# Side-chain changes in a minibinder against an ArnR1-like winged helix-turn-helix protein

The target was an archaeal ArnR1-like winged helix-turn-helix domain-containing protein, possibly just one domain of it. The site combined helical surfaces with a charged loop and part of a neighbouring strand.

Target sequence: MSNQVFYLPEEAKSALILLSQMSRGERLKNIVKRLERSHRPWTCGKAEMTPEETIEWLVDRGLATMTKAGWVEITTEGRKLVQKIWIEVHKQKTT

Starting minibinder, 91 residues: SAEEAKLRAELLWAFRMVLFHAQQAPNPDAVISEFNRQSLNNIFDSAKGVADEDPKLAKMAGRFLKFYKDMKKAKKVKEVISVLKRIIAAN

Folding the sequences together gives this model.
């Protein structure tokens, strides 16, 4: 099924969208605080991964990078995936 | 500068994503979703952080930040869309 190509944990979607809204990246600890305080699924108690685990998940898959100093930034691949999350692939074929 | 151009492109991209999502609302007179409000807050907070930390980028960030007060007042979908279009047109 085509929606399996876009299957992501809810945590991954939320974190990736936040990262796409942060120009030039941000410190991991600040990202963690924002996710915990104001983003689902952490705010509604349904998260299966911590914010830290979620960022590692994104980095492992090339959707984000993290420096040794803890600076996290979305990749081009990550931005493409955010666009698909907001817009179905076949609806954005001209964009 | 290349850094200014990158900042501009990233901020415009982010605001355009919110605009696209807001335009999908079936009722433009409705209050914008909490998701869209949070998205807007995140984008402006990021621009403010850049302006505070990097003087070379403060002027470019300011071209977006000048809309912050108008966006704070915009509650309905149609009002948010109007401010978003102004941001994009100005930059």
């Amino acid at each position: 099924m085509s929606n399996q190509v876009f299957y992501l944990p809810e945590e991954a979607k939320s974190a990736l969208i936040l990262l796409s809204q942060m120009s030039r990246g941000e410190r991991l600890k600040n990202i963690v605080k924002r996710l915990e305080r104001s983003h689902r699924p952490w705010t509604c108690g349904k998260a299966e991964m911590t914010p830290e685990e979620t960022i590692e998940w994104l980095v492992d898959r090339g959707l984000a990078t993290m420096t040794k100093a803890g600076w996290v930034e979305i990749t081009t691949e990550g931005r493409k995936l955010v666009q698909k999350i907001w817009i179905e692939v076949h609806k954005q074929k001209t964009t | 500068s290349a850094e200014e151009a990158k900042l501009r492109a990233e901020l415009l991209w982010a605001f355009r994503m919110v605009l696209f999502h807001a335009q999908q609302a079936p009722n433009p007179d409705a209050v914008i979703s909490e998701f869209n409000r949070q998205s807007l807050n995140n984008i402006f907070d990021s621009a403010k952080g850049v302006a505070d930390e990097d003087p070379k980028l403060a002027k470019m960030a300011g071209r977006f930040l000048k809309f912050y007060k108008d966006m704070k007042k915009a509650k309905k979908v149609k009002e948010v869309i109007s401010v978003l279009k102004r941001i994009i047109a100005a930059n």

All structures and binding outcomes here came from a prediction model, and none was measured. Each mutant was compared with the parent sequence, meaning the best design up to that point.

## Around target Arg24 and Trp86

With L57W in the binder, predicted affinity fell. Leu57, in binder helix 3, had rested against target Arg24, whereas the tryptophan could not be placed with confidence. The larger ring may have been hard to accommodate, but the uncertain structure left that open.

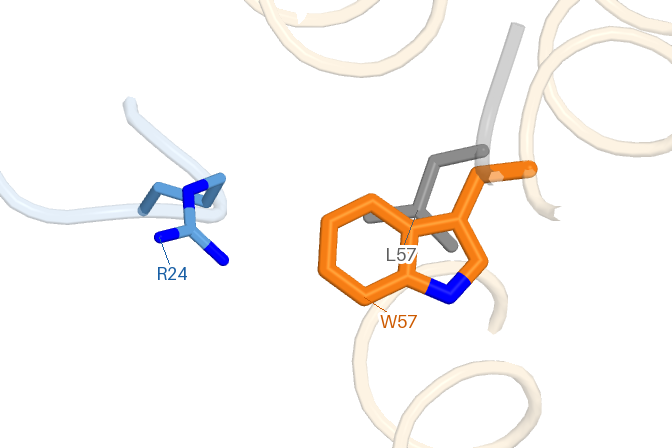
L57W beside target Arg24, with the old side chain in gray, the new one in orange and the target in blue. Only one of the repeated predictions is pictured each time, with dashes for its possible hydrogen bonds; the description keeps to bonds found in a majority of the models.

Given H21S, the model expected improved binding. His21, in binder helix 1, had leaned on target Trp86. Serine kept that contact and added a hydrogen bond to target His90. Target Trp86 also gained contact with binder Phe20 and a hydrogen bond to the backbone of binder Met17, so the smaller side chain plausibly let the helices settle closer together. H21S was carried forward.

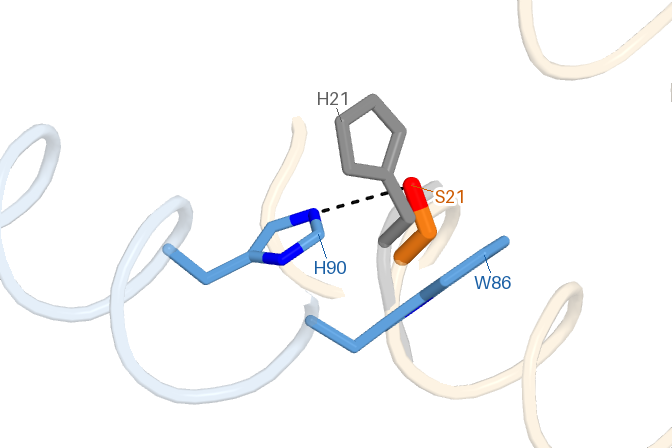
H21S with target Trp86 and His90.

Following F35Y, the target was predicted to be bound far worse than by the parent sequence. Phe35, in binder helix 2, had nestled against target Ile17 and Trp86, but tyrosine held no lasting contact. The links from binder Met17's backbone and Phe20 to target Trp86 disappeared, as did binder Asp45's salt bridge to target Arg34. Burying an unpaired hydroxyl is costly, which may explain why this hydrophobic patch preferred phenylalanine.

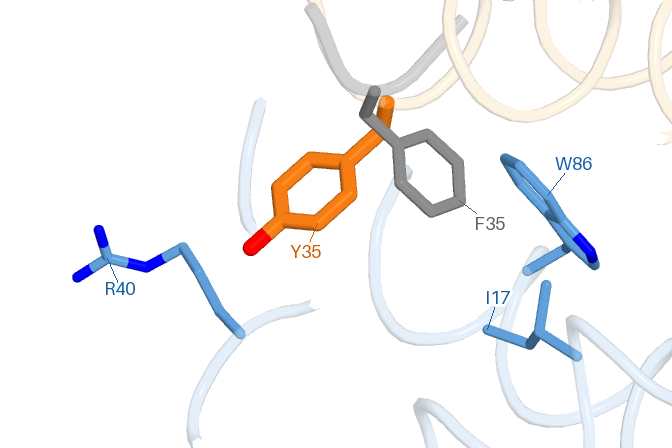
F35Y with target Ile17, Arg40 and Trp86.

Modelling Q24S suggested essentially unchanged binding. Glutamine and serine at this binder helix 1 position both touched target His90, so the extra length of glutamine apparently added little. The parent sequence kept Gln24.

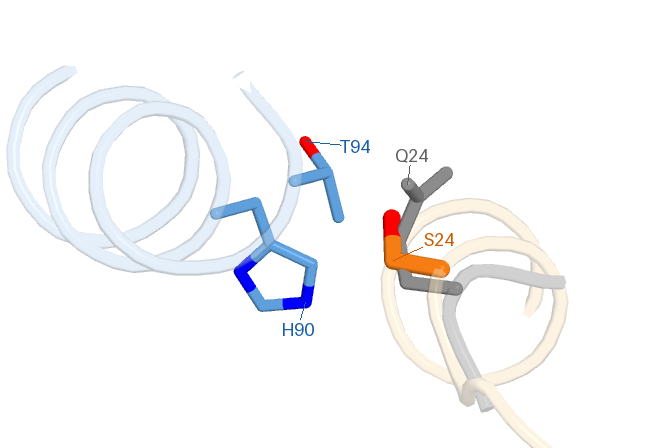
Q24S with target His90 and Thr94.

## Binder helices 2 and 3

The binder carrying G49R far outperformed the parent sequence in predicted binding. Gly49, in helix 2, had made no consistent contact. Arginine formed a salt bridge with target Glu26, lay against target Glu26 and Trp71, and hydrogen-bonded to the backbone of target Ser23 and Gly25. Binder Glu53 also gained a salt bridge to target Arg27. Arginine's reach, charge and hydrogen-bond donors seemed well suited to a loop offering both an acid and exposed backbone. G49R joined H21S in the parent sequence.

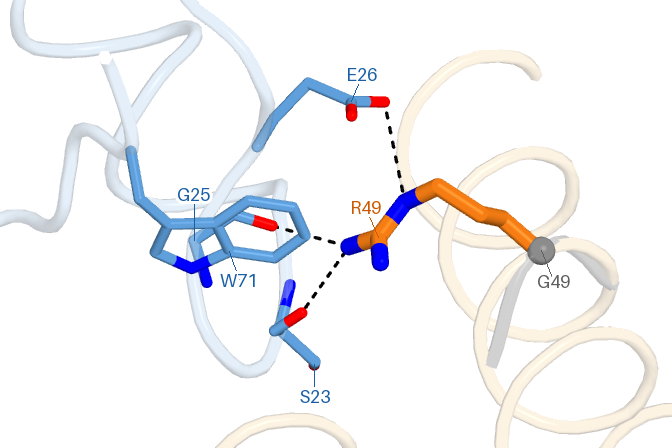
G49R with target Ser23, Gly25, Glu26 and Trp71.

When the binder carried D45N, its computed affinity dropped. Asp45, in helix 2, had formed a salt bridge with target Arg34, which asparagine only grazed. Binder Gln38 also lost its hydrogen bond to target His39, and binder Arg49 its contact with target Trp71. Since asparagine has nearly the shape of aspartate, the missing charge was the likely cause.

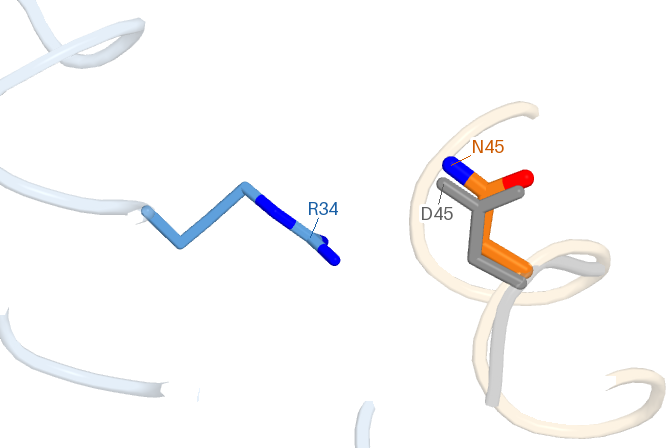
D45N with target Arg34.

Given L57E, the model expected greatly diminished binding. A glutamate near target Arg24 might look attractive, but it made no stable contact where leucine had supported that side chain. Despite some new contacts in binder helix 1, Glu10 there lost its hydrogen bond to the target Arg24 backbone, and the hold on target Trp86 loosened. Together with L57W, this suggested that a medium-sized hydrophobic residue fitted best against the arginine.

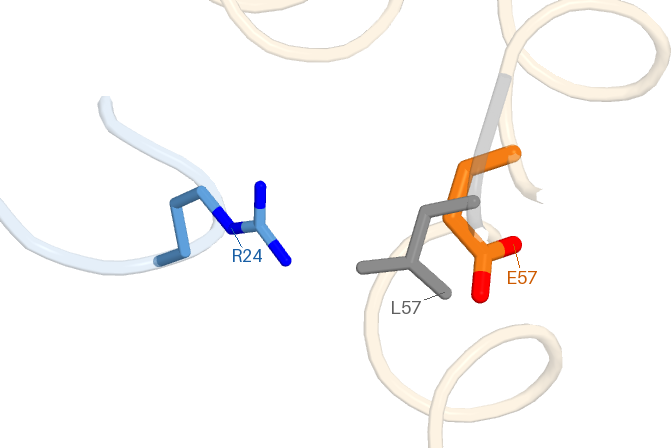
L57E with target Arg24.

## Binder helix 1 and the loop after helix 2

Following W13K, predicted binding was far worse than for the parent sequence. Trp13, in binder helix 1, had covered target Ser20, Arg79 and Val82, while the lysine mutant gave no reliable placement. Losing a broad ring and bringing a positive charge near target Arg79 could both have hurt.

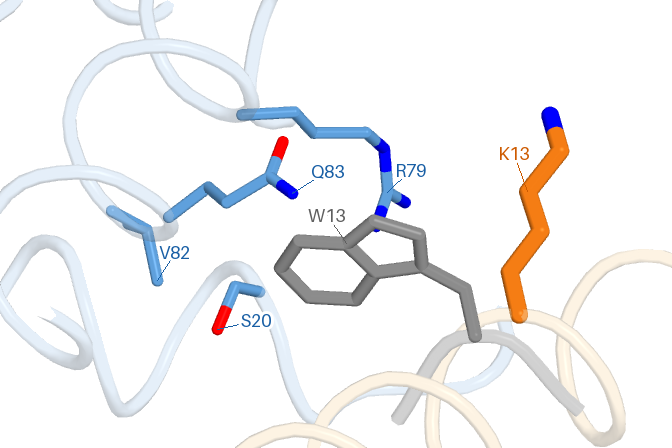
W13K with target Ser20, Arg79, Val82 and Gln83.

Modelling L7D pointed to much poorer binding. Leu7, in binder helix 1, had only brushed target Ser23 and Arg24, and aspartate gained a hydrogen bond to the former and a salt bridge to the latter. Elsewhere, though, target Trp86 lost its links to binder Phe20 and the Met17 backbone, and target His39 lost its hydrogen bond with binder Gln38. The new local attraction may have shifted the binder at the expense of more valuable contacts.

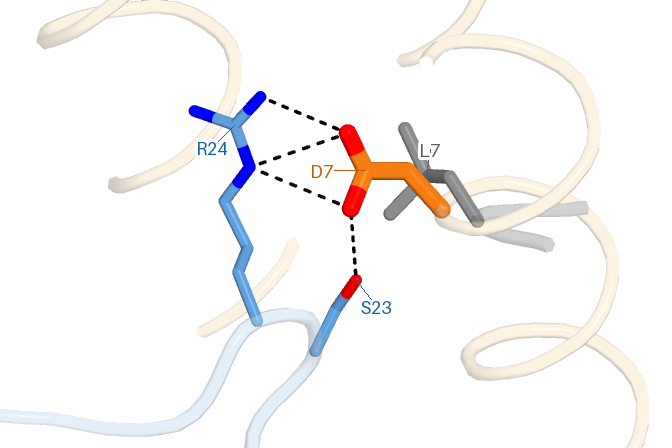
L7D with target Ser23 and Arg24.

The W13I mutant underperformed the parent sequence in computed binding. Isoleucine gave up the tryptophan's contacts with target Ser20, Arg79 and Val82 and scarcely reached target Gln83. Binder Met17 picked up target Val82, but binder Glu10 and Asp45 lost their packing against target Ser23 and Arg34, respectively. Hydrophobicity alone apparently could not replace a large, flat ring.

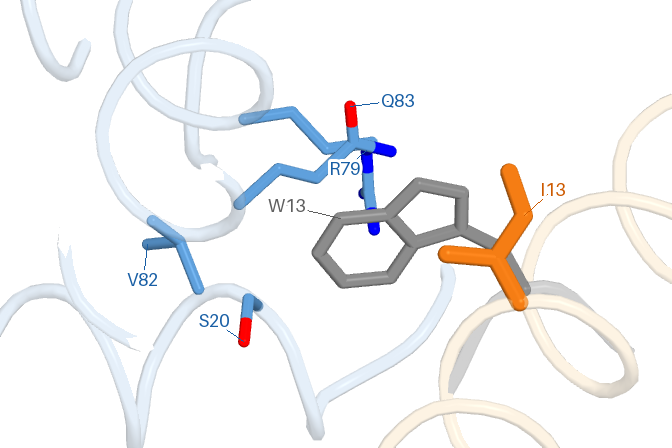
W13I with target Ser20, Arg79, Val82 and Gln83.

With K6L in the binder, predicted affinity declined. Lys6, early in helix 1, had formed a salt bridge with Glu73 on a target strand, and leucine found no lasting partner. Loss of that charge pair was the simplest explanation.

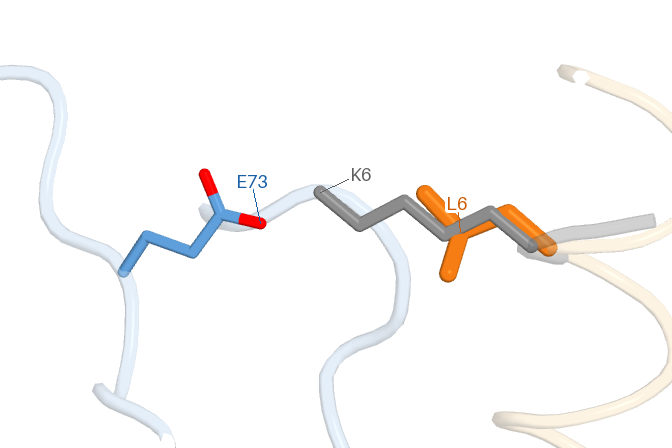
K6L with target Glu73.

Given D54M, the model expected much weaker binding. Asp54, in the binder loop after helix 2, had formed a salt bridge with target Arg24. Methionine still touched the arginine but could not balance its charge. Binder Leu7 and Glu10 gained some packing, yet the backbone hydrogen bonds linking binder Glu10 to target Arg24 and binder Met17 to target Trp86 were lost. Extra packing seemed a poor substitute for these polar interactions.

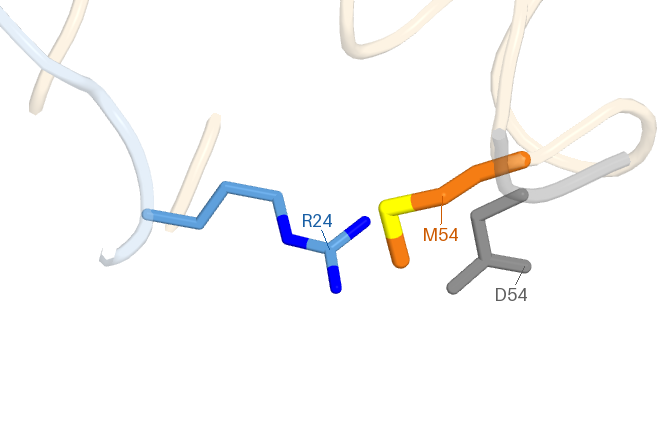
D54M with target Arg24.

Following V18W, the target was predicted to be bound far less well. Val18, in binder helix 1, had hardly reached target Trp86, whereas tryptophan pressed against both it and target His90. Meanwhile binder Phe20 lost target Trp86, binder Phe35 exchanged target Ile17 for Lys93, and binder Glu10 lost its salt bridge to target Arg79. The added bulk probably pushed neighbouring residues out of position.

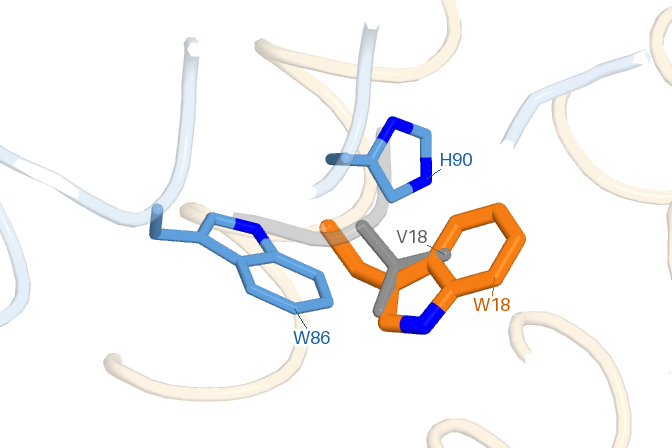
V18W with target Trp86 and His90.

Modelling Q24M suggested about the same binding as the parent sequence. In that background binder Gln24 only skimmed target Thr94. Methionine made contact with target His90, while binder Arg49 lost contact with target Trp71. As with serine, the position appeared tolerant, and the mutation was not kept.

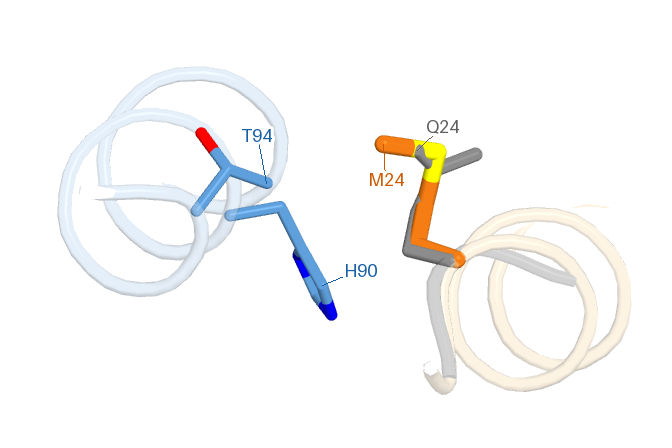
Q24M with target His90 and Thr94.

## Polar contacts on binder helix 2 and the Trp13 patch

The binder carrying E53Q fell short of the parent sequence in predicted binding. Glu53, at the end of helix 2, had paired with target Arg27, but neutral glutamine merely grazed target Trp71. Binder Asn42, Asp45 and Arg49 also lost contacts, suggesting that the salt bridge had helped seat the helix.

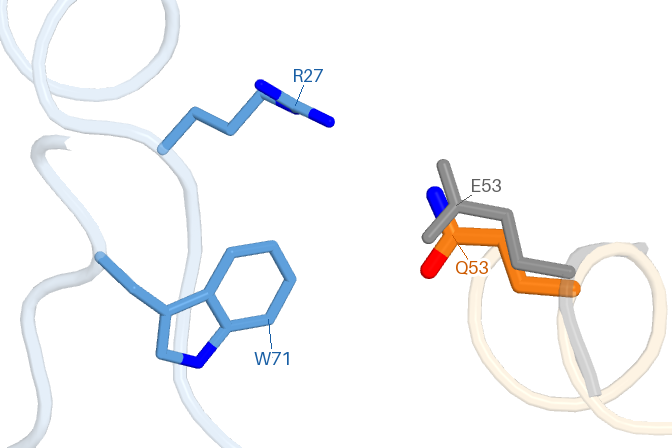
E53Q with target Arg27 and Trp71.

When the binder carried W13T, its modelled affinity fell. Threonine made no persistent contact where tryptophan had spanned target Ser20, Arg79 and Val82. Lysine, isoleucine and threonine differ widely in chemistry, so their shared weakness was probably the lack of a broad aromatic surface.

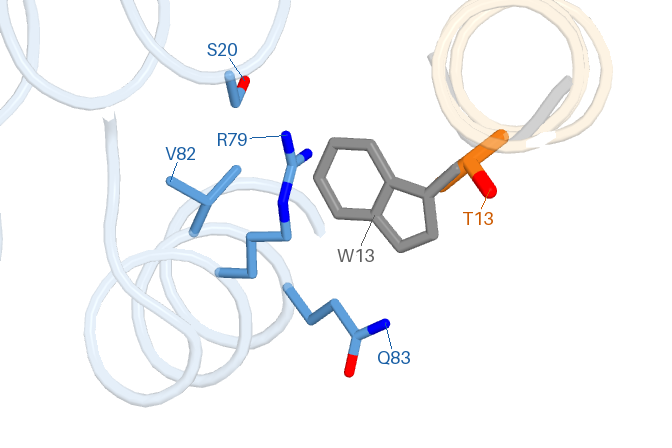
W13T with target Ser20, Arg79, Val82 and Gln83.

Given Q38D, the model expected diminished binding. Gln38, in binder helix 2, had hydrogen-bonded to target His39 and the backbone of target Ser38, whereas aspartate only just reached that serine. Binder Asn42, Asp45 and Arg49 lost contacts too. Aspartate is shorter and lacks the amide's hydrogen-bond donor, and either difference could have mattered.

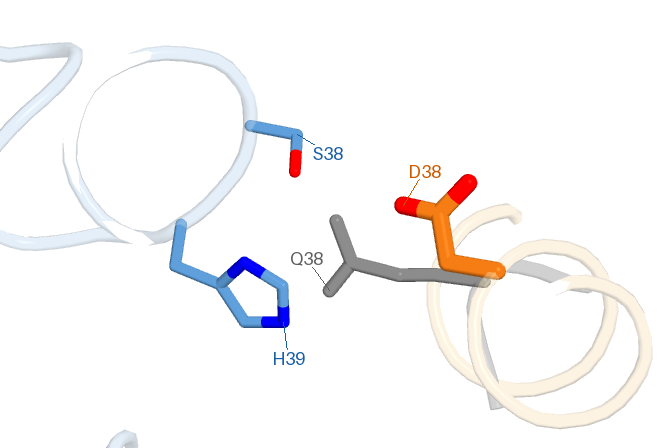
Q38D with target Ser38 and His39.

## The whole interface

The best design overall was H21S/G49R, which was predicted to bind far better than the starting minibinder and had a confidently modelled interface.

Final sequence: SAEEAKLRAELLWAFRMVLFSAQQAPNPDAVISEFNRQSLNNIFDSAKRVADEDPKLAKMAGRFLKFYKDMKKAKKVKEVISVLKRIIAAN

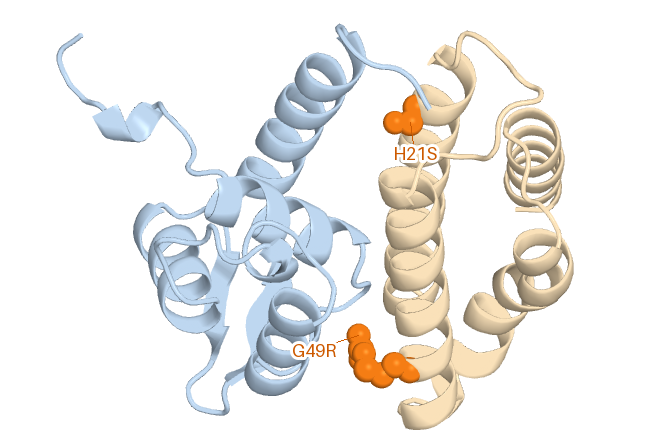
The final complex, with the target in pale blue, the binder in pale orange and the H21S/G49R side chains as orange spheres.

Against the target's helices, the predictions favored a binder with a broad ring at Trp13 and a purely hydrophobic one at Phe35. Around target Trp86 and His90, they favored a small hydrogen-bonding residue at binder position 21, alongside contacts from binder Met17 and Phe20, which were never mutated. Binder position 24 tolerated both alternatives tried.

Across the charged surface, they favored complementary partners: binder Arg49 for target Glu26 and the nearby backbone, binder Lys6 for target Glu73, and binder Asp45, Glu53 and Asp54 for target Arg34, Arg27 and Arg24, respectively. They also preferred a long amide at binder position 38 and leucine at 57.

By the same predictions, the things to avoid in the binder were neutralizing those charges, shrinking Trp13, adding a hydroxyl at 35, adding bulk at 18 or 57, and placing an acid at 7 or 57 just because an arginine lay nearby. New contacts improved predicted binding only when the rest of the interface stayed intact.